Variants of a minibinder against a Roadblock/LAMTOR2 domain protein

The target was a Roadblock/LAMTOR2 domain-containing protein from Nitrosopumilaceae.

Target sequence: MSVTKSEKYHKLYETIQNLDSKIRFVTIIDYSGRLLFGGQREGVTDYLKPDLQKESLRHAMDAWKLRNKFSDFIGRGKYAIAEYEKLKRITIPLEQDKLIYITCEPQTNHDMLIKSILKLIE

Starting binder sequence: MTAEEIRRLTPRELAALLERISEEKGSGTAWYSYQILKNMMEDGVEELSPFVHEHFVRRAMQALRQ

This is the structural model for those sequences.
């Protein structure tokens, strides 16, 4: 079972990275904060040092825990995007207890990318 | 280390290499890869599929080159 799950997340990671060459980083995390699979695109260096990146991941998780409380009233959340001058951060719920966390270049067509990912995981 | 030498490592040895690179070089690539591999082993994964194994080999090589 664990080998099957690691292969599933590896395939998801590779498929997402192949959707758009402007994607910098993809990871899949669970709500306990554990990294399930992911990493930078080869040749890409993170802007955030590991400690700050860990904080960003935790923030994304905490935000989605809160958003999930609203689902009974306004429906299930689909994605969130934060756009910075140097990158876009996209988070997408996966299953009931996991999150896809993506960063990409500012020029990325995030509407198309998000649509593709949502179709892939539906 | 060569890619061939890295490919011969067990998952535990590969995790130890990634941890060491992370600590010595401050490599984010090595740090994320180490965390993921450590979590897989804590979940009971004892062997990696060839595709997953090659992923971590490439991450170690990338981190060593940085």
């Amino acid at each position: 079972m664990s080998v099957t799950k690691s292969e599933k997340y590896h395939k998801l990671y590779e498929t997402i990275q192949n959707l758009d060459s402007k994607i910098r980083f993809v990871t899949i995390i669970d709500y306990s904060g554990r990294l399930l699979f992911g990493g930078q695109r080869e040749g890409v260096t993170d802007y955030l040092k590991p400690d700050l990146q860990k904080e960003s991941l935790r923030h994304a998780m905490d935000a989605w825990k809160l958003r999930n409380k609203f689902s009974d009233f306004i429906g299930r959340g689909k994605y969130a995007i934060a756009e910075y001058e140097k990158l876009k951060r996209i988070t997408i719920p996966l299953e009931q207890d996991k999150l896809i966390y993506i960063t990409c270049e500012p020029q990325t067509n995030h509407d198309m990318l998000i649509k593709s990912i949502l179709k892939l995981i539906e | 280390m060569t890619a061939e030498e890295i490919r011969r490592l067990t998952p535990r040895e590969l995790a130890a290499l990634l941890e060491r690179i992370s600590e010595e070089k401050g490599s984010g690539t090595a740090w994320y890869s180490y965390q993921i591999l450590k979590n897989m082993m804590e979940d009971g994964v004892e062997e990696l599929s060839p595709f997953v194994h090659e992923h971590f080999v490439r991450r170690a090589m990338q981190a060593l080159r940085q």

All structures and binding effects described here were computed, not measured.

1. With I36R, predicted affinity fell sharply. In the parent, the best design so far, Ile36 of helix 3 lay against target Leu35, Leu36, Phe37 and Gly38. The variant could not be placed reliably on the target, probably because this nonpolar stretch offered nothing to compensate for a buried charge.

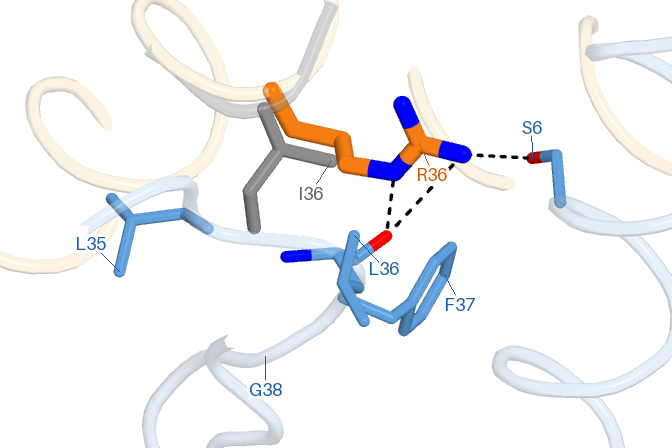
I36R beside target Leu35, Leu36, Phe37 and Gly38, with the old side chain gray, the new one orange and target residues blue. Only one of the repeated predictions is pictured each time, with dashes for its possible hydrogen bonds; the discussion ignores those that don't recur across predictions.

2. Y32V, V52E and H53F together were far inferior by the score. Binder Tyr32 had touched target Phe25, Gln40 and Gln53, Val52 had met target His10, and His53 had no consistent partner. No dependable binding arrangement emerged. Putting a charge at a packing position like 52 may have hurt, but the changes were not separated.

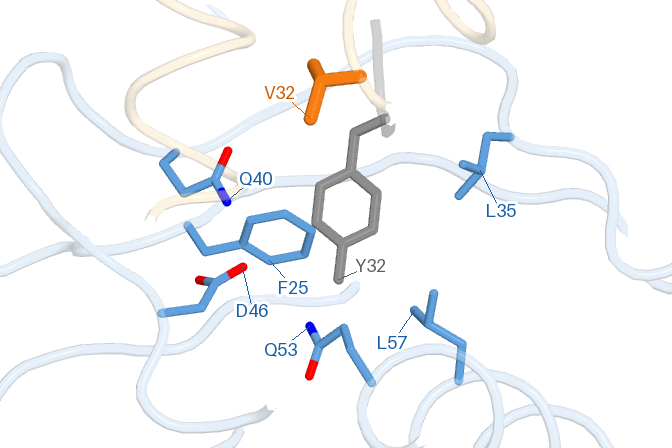
Y32V, with the variant laid onto the parent's pose, near target Phe25, Leu35, Gln40 and Gln53.

3. V45T left predicted affinity about the same, and the parent was retained. Val45, in a binder loop, had rested on target Ser2, whereas the similarly sized but more polar threonine made no lasting contact. That packing apparently contributed little.

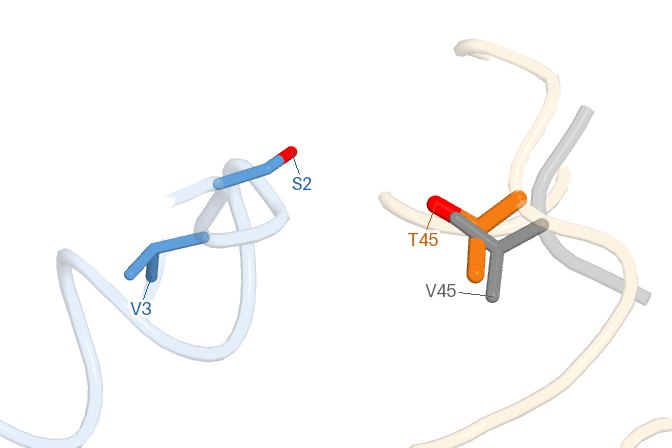
V45T near target Ser2 and Val3.

4. The Y32W variant was level with the parent by the score and was not kept. The larger ring still met target Phe25 and Gln53, and exchanged Gln40 for Leu35 and Leu57. However, binder Trp31 lost target Leu35 and binder Ile36 lost target Leu36, so gains and losses may have cancelled.

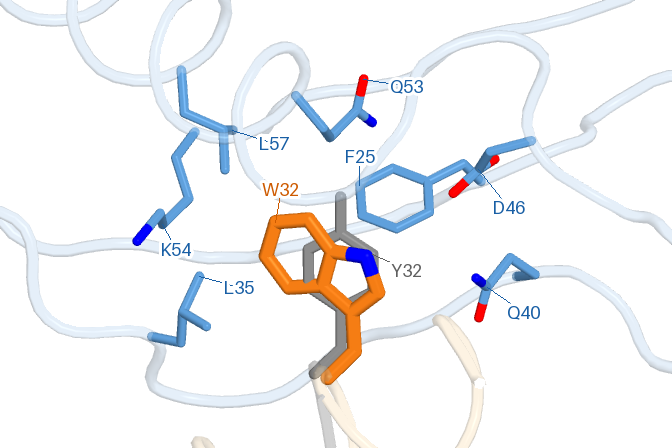
Y32W among target Phe25, Leu35, Gln40, Gln53 and Leu57.

5. Predicted affinity rose with G28A, which became the parent. Binder Gly28 had only grazed target Gln40 and Pro50, while alanine packed against target Asp46. Binder His55 gained a hydrogen bond to the target Gly38 backbone, although Tyr32 lost target Gln40 and Arg59 lost its bonds to target Tyr13 and Gln40. The methyl group may have both filled space and steadied helix 3, since alanine favors helices more than glycine does.

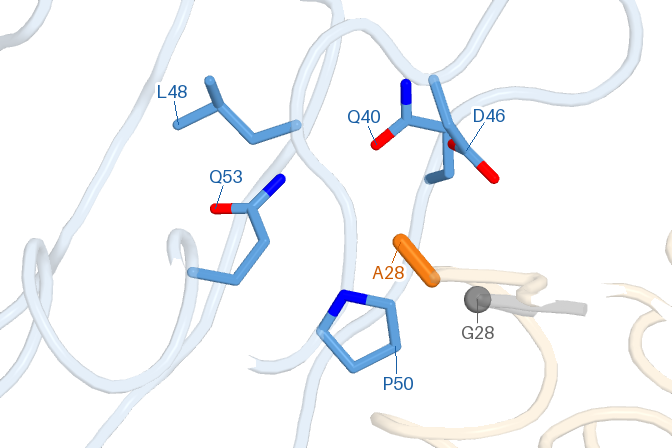
G28A near target Gln40, Asp46, Pro50 and Gln53.

6. Y32V alone gave much higher predicted affinity and was carried forward. Valine kept target Phe25, gave up tyrosine's packing and hydrogen bond with target Gln53, and reached target Leu35. Binder Ala28 and Trp31 now met Gln53, and Thr29 hydrogen-bonded to target Asp46, while binder Trp31 and Gln35 left Leu35. A compact nonpolar side chain may have let helix 3 seat better than either aromatic did. The loss in variant 2 therefore probably reflected its other changes or the absence of Ala28.

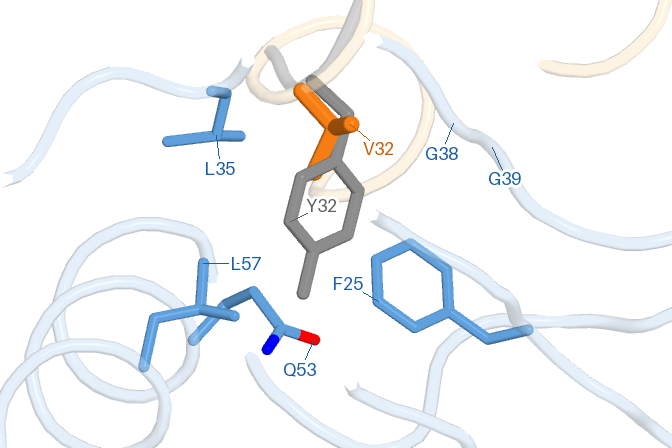
Y32V beside target Phe25, Leu35 and Gln53.

7. V52M was inferior by the score. Methionine preserved valine's contacts with target His10 and Phe37 and added Ser6. Further along helix 4, binder Phe56 lost target Phe37, and Arg59 lost the hydrogen bond it made in this parent to the target Gln40 backbone. The longer side chain may have displaced the helix.

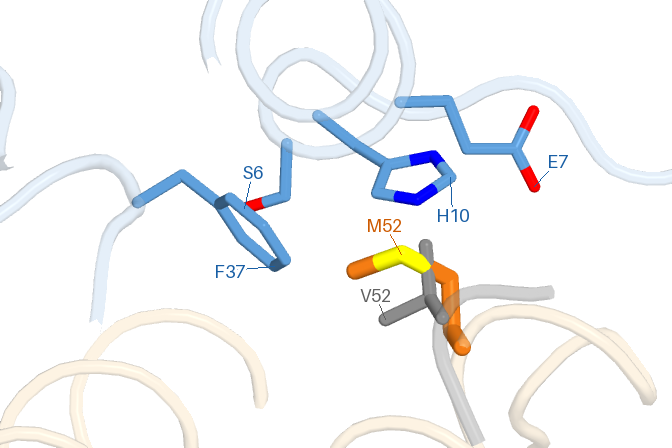
V52M near target Ser6, His10 and Phe37.

8. Combining G26Y, R59Q and Q62V made no clear difference to predicted affinity, so the parent stayed. Binder Tyr26 leaned on target Lys49, which glycine had only brushed. Gln59 kept the bond to the target Gln40 backbone and touched Gly39, but lacked arginine's salt bridge to target Glu42. Val62 replaced hydrogen bonds to the target Arg41 and Val44 backbone with packing against Gln40 and Glu42. Binder Arg58 gained a salt bridge to target Glu14, and Trp31 lost target Gln53. Opposing effects could have been hidden in the combination.

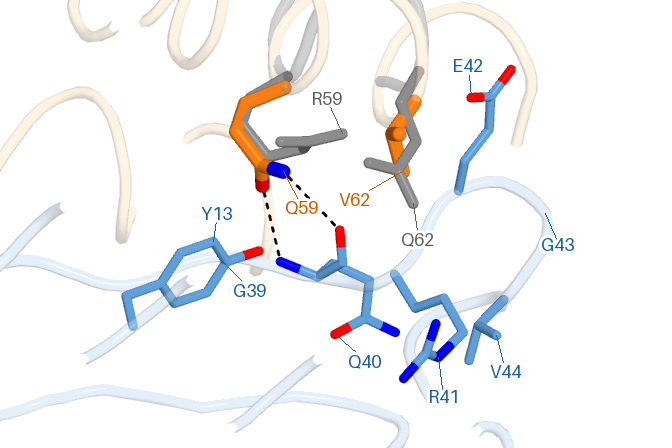
Q62V and R59Q near target Gly39, Gln40, Arg41, Glu42 and Val44.

9. F51G tied with the parent by the score and was set aside. Binder Phe51 had packed against target His10, which glycine scarcely reached. Removing the whole ring at no evident cost suggested that this contact was dispensable.

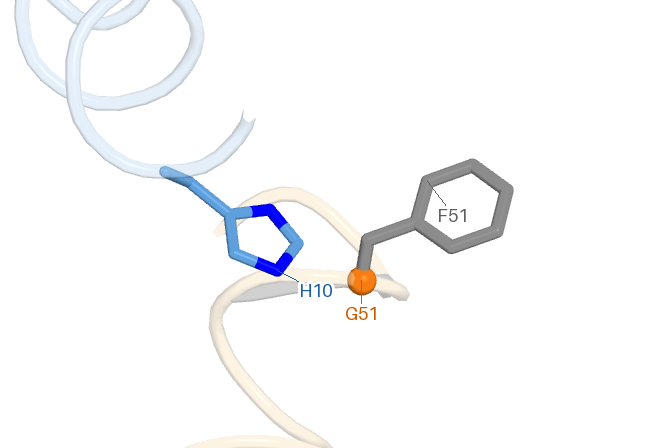
F51G beside target His10.

10. Predicted affinity held roughly steady with V45E, and the change was not adopted. Binder Val45 had skimmed target Ser2 and Val3, whereas glutamate hydrogen-bonded to the backbone and side chain of target Ser6. Binder Val52 gained target Glu7, while Phe51 and Gln66 lost target His10 and Thr45, respectively. The new bonds may only have repaid the cost of taking water away from the carboxylate.

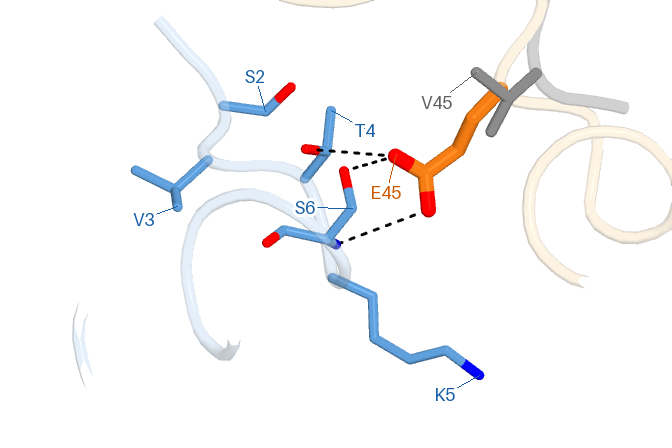
V45E near target Ser2, Val3 and Ser6.

11. For R59Y, predicted affinity was much lower. Tyrosine kept the bond to the target Gln40 backbone, packed against Gly39 and Gln40, and hydrogen-bonded to target Tyr13. The salt bridge to target Glu42 disappeared, as did the contacts of binder Phe56 with target Phe37 and binder Gln66 with target Thr45. Variant 8 had tolerated losing that bridge, so a poor fit of the rigid ring seemed the likelier cause.

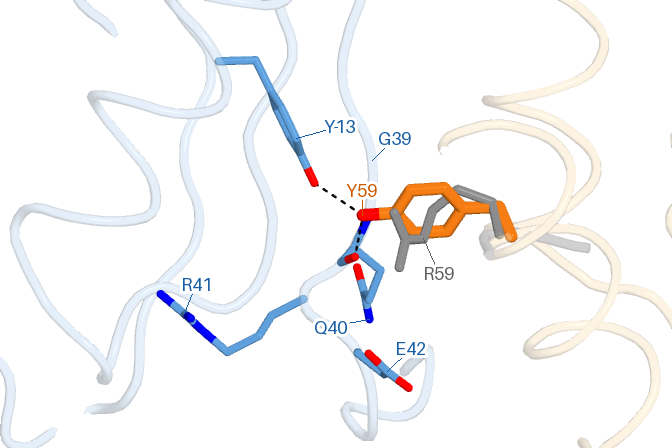
R59Y among target Tyr13, Gly39, Gln40 and Glu42.

12. F51P was neither superior nor inferior by the score, leaving the parent in place. Like glycine, proline gave up most of the contact with target His10. Its position near the start of binder helix 4, where proline is least disruptive, may explain the tolerance.

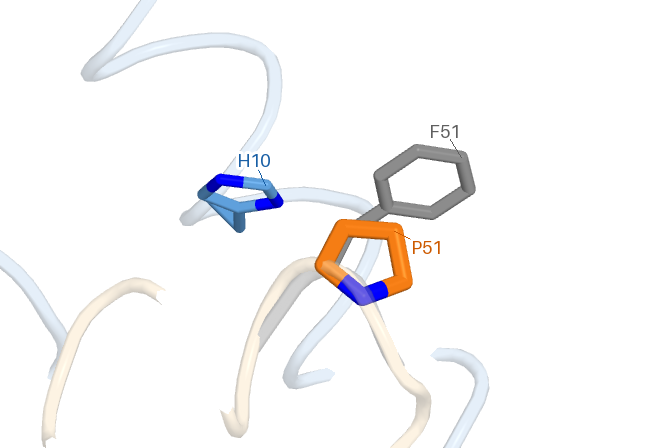
F51P beside target His10.

13. H55F lowered predicted affinity. Phenylalanine retained histidine's packing against target Tyr13 and Phe37 but could not hydrogen-bond to the Gly38 backbone. Binder Asp43 gained a bond to the target Met1 backbone, while binder Ser49, Phe51 and Phe56 lost target Glu7, His10 and Phe37, respectively. The cost may have come from this wider loosening more than from the missing Gly38 bond.

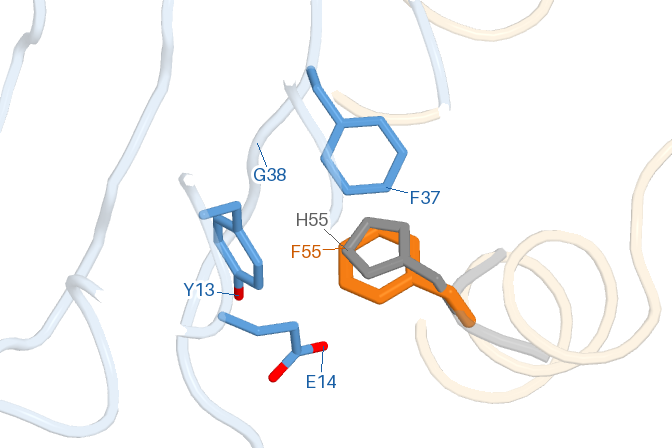
H55F near target Tyr13, Phe37 and Gly38.

14. After K25L, predicted affinity was essentially unchanged, and lysine was retained. Either side chain, on binder helix 2, made only glancing contact with target Lys49. The position was probably too peripheral for removal of the like charge to matter.

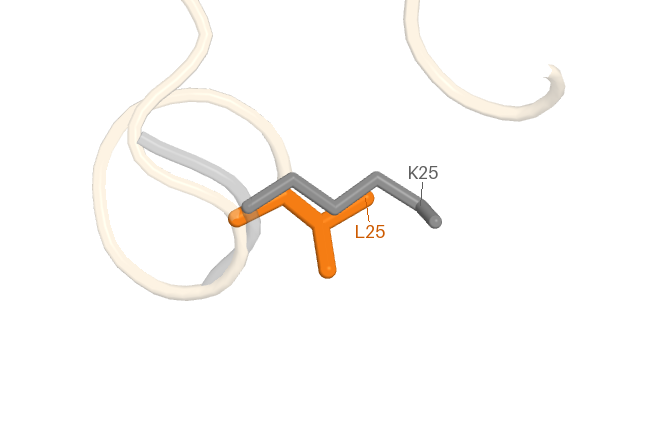
K25L, with no target residue close enough to be drawn.

15. The variant carrying P11I, F51G and R59Q was superior by the score and became the parent. Binder position 11, in helix 2, had no regular target contact before or after. Gly51 largely released target His10, and Gln59 traded the salt bridge with target Glu42 for packing against Gly39, keeping the Gln40 backbone bond. Binder Met40 gained target Phe37, and Gln62 gained packing with target Glu42 and a bond to the Gly43 backbone. These additions may have helped, but no single change could be credited: F51G had been neutral alone, and the other two were never isolated.

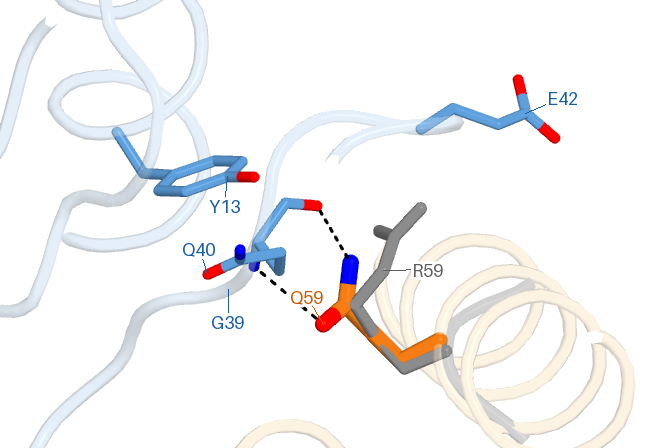
R59Q near target Tyr13, Gly39, Gln40 and Glu42.

16. Repeated on this parent, H55F gave about equal predicted affinity and was not kept. The bond to the target Gly38 backbone was lost again, but the ring now touched target His10 and Gly38 as well as Tyr13 and Phe37. The binder's other contacts survived, which may explain the difference from variant 13.

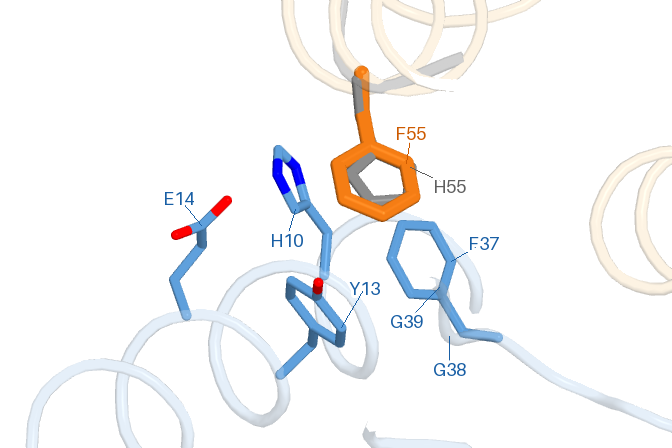
H55F among target His10, Tyr13, Phe37 and Gly38.

17. Predicted affinity fell with S27E. Ser27, in the binder loop before helix 3, had lightly touched target Asp46 and Pro50. Glutamate placed a negative charge close to Asp46, making repulsion a plausible cause. Binder Gln62 also lost its bond to the target Gly43 backbone, and Gln66 lost target Thr45.

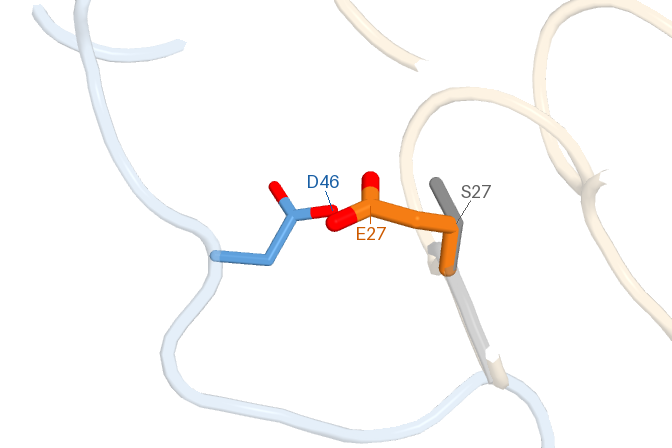
S27E beside target Asp46.

The best design was variant 15, which carried P11I, G28A, Y32V, F51G and R59Q. Its predicted affinity was much higher than that of the starting binder, and its interface was modelled with confidence.

Final binder sequence: MTAEEIRRLTIRELAALLERISEEKGSATAWVSYQILKNMMEDGVEELSPGVHEHFVRQAMQALRQ

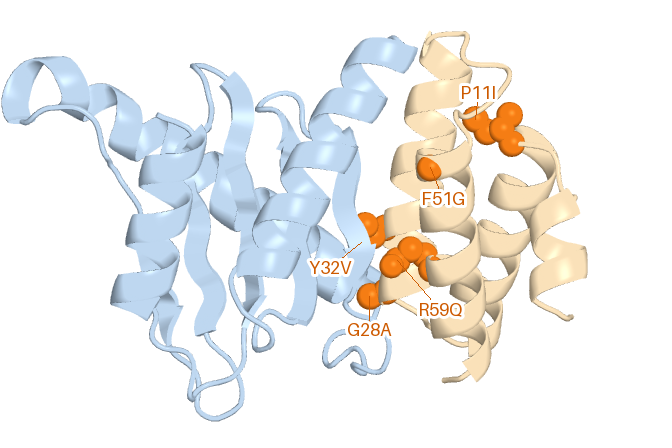
The final complex, with the target pale blue, the binder pale orange and side chains that differ from the start as orange spheres.

On binder helix 3, the predictions favored compact nonpolar side chains: alanine at 28 against target Asp46 and Gln53, valine at 32 against target Phe25 and Leu35, and isoleucine at 36 against target Leu35 through Gly38. Binder Trp31 and Met40 added packing, and Asn39 and Asp43 made polar contacts with target Arg34, although these positions were never varied.

On helix 4, the predictions favored valine at 52 against target His10 and Phe37, and a ring at 55 against target Tyr13 and Phe37, with histidine the safer choice across parents. Flexible polar side chains at 59 and 62, both glutamine in the best design, bonded to the target backbone between Gln40 and Val44. Binder positions 25, 45 and 51 tolerated the replacements tried.

The predictions disfavored arginine at binder position 36, an acidic residue at 27 near target Asp46, and aromatic bulk at 32 or 59. They also disfavored methionine at 52. Variants that separated binder Phe56 from target Phe37 were inferior by the score, even when the changed side chain gained contacts of its own.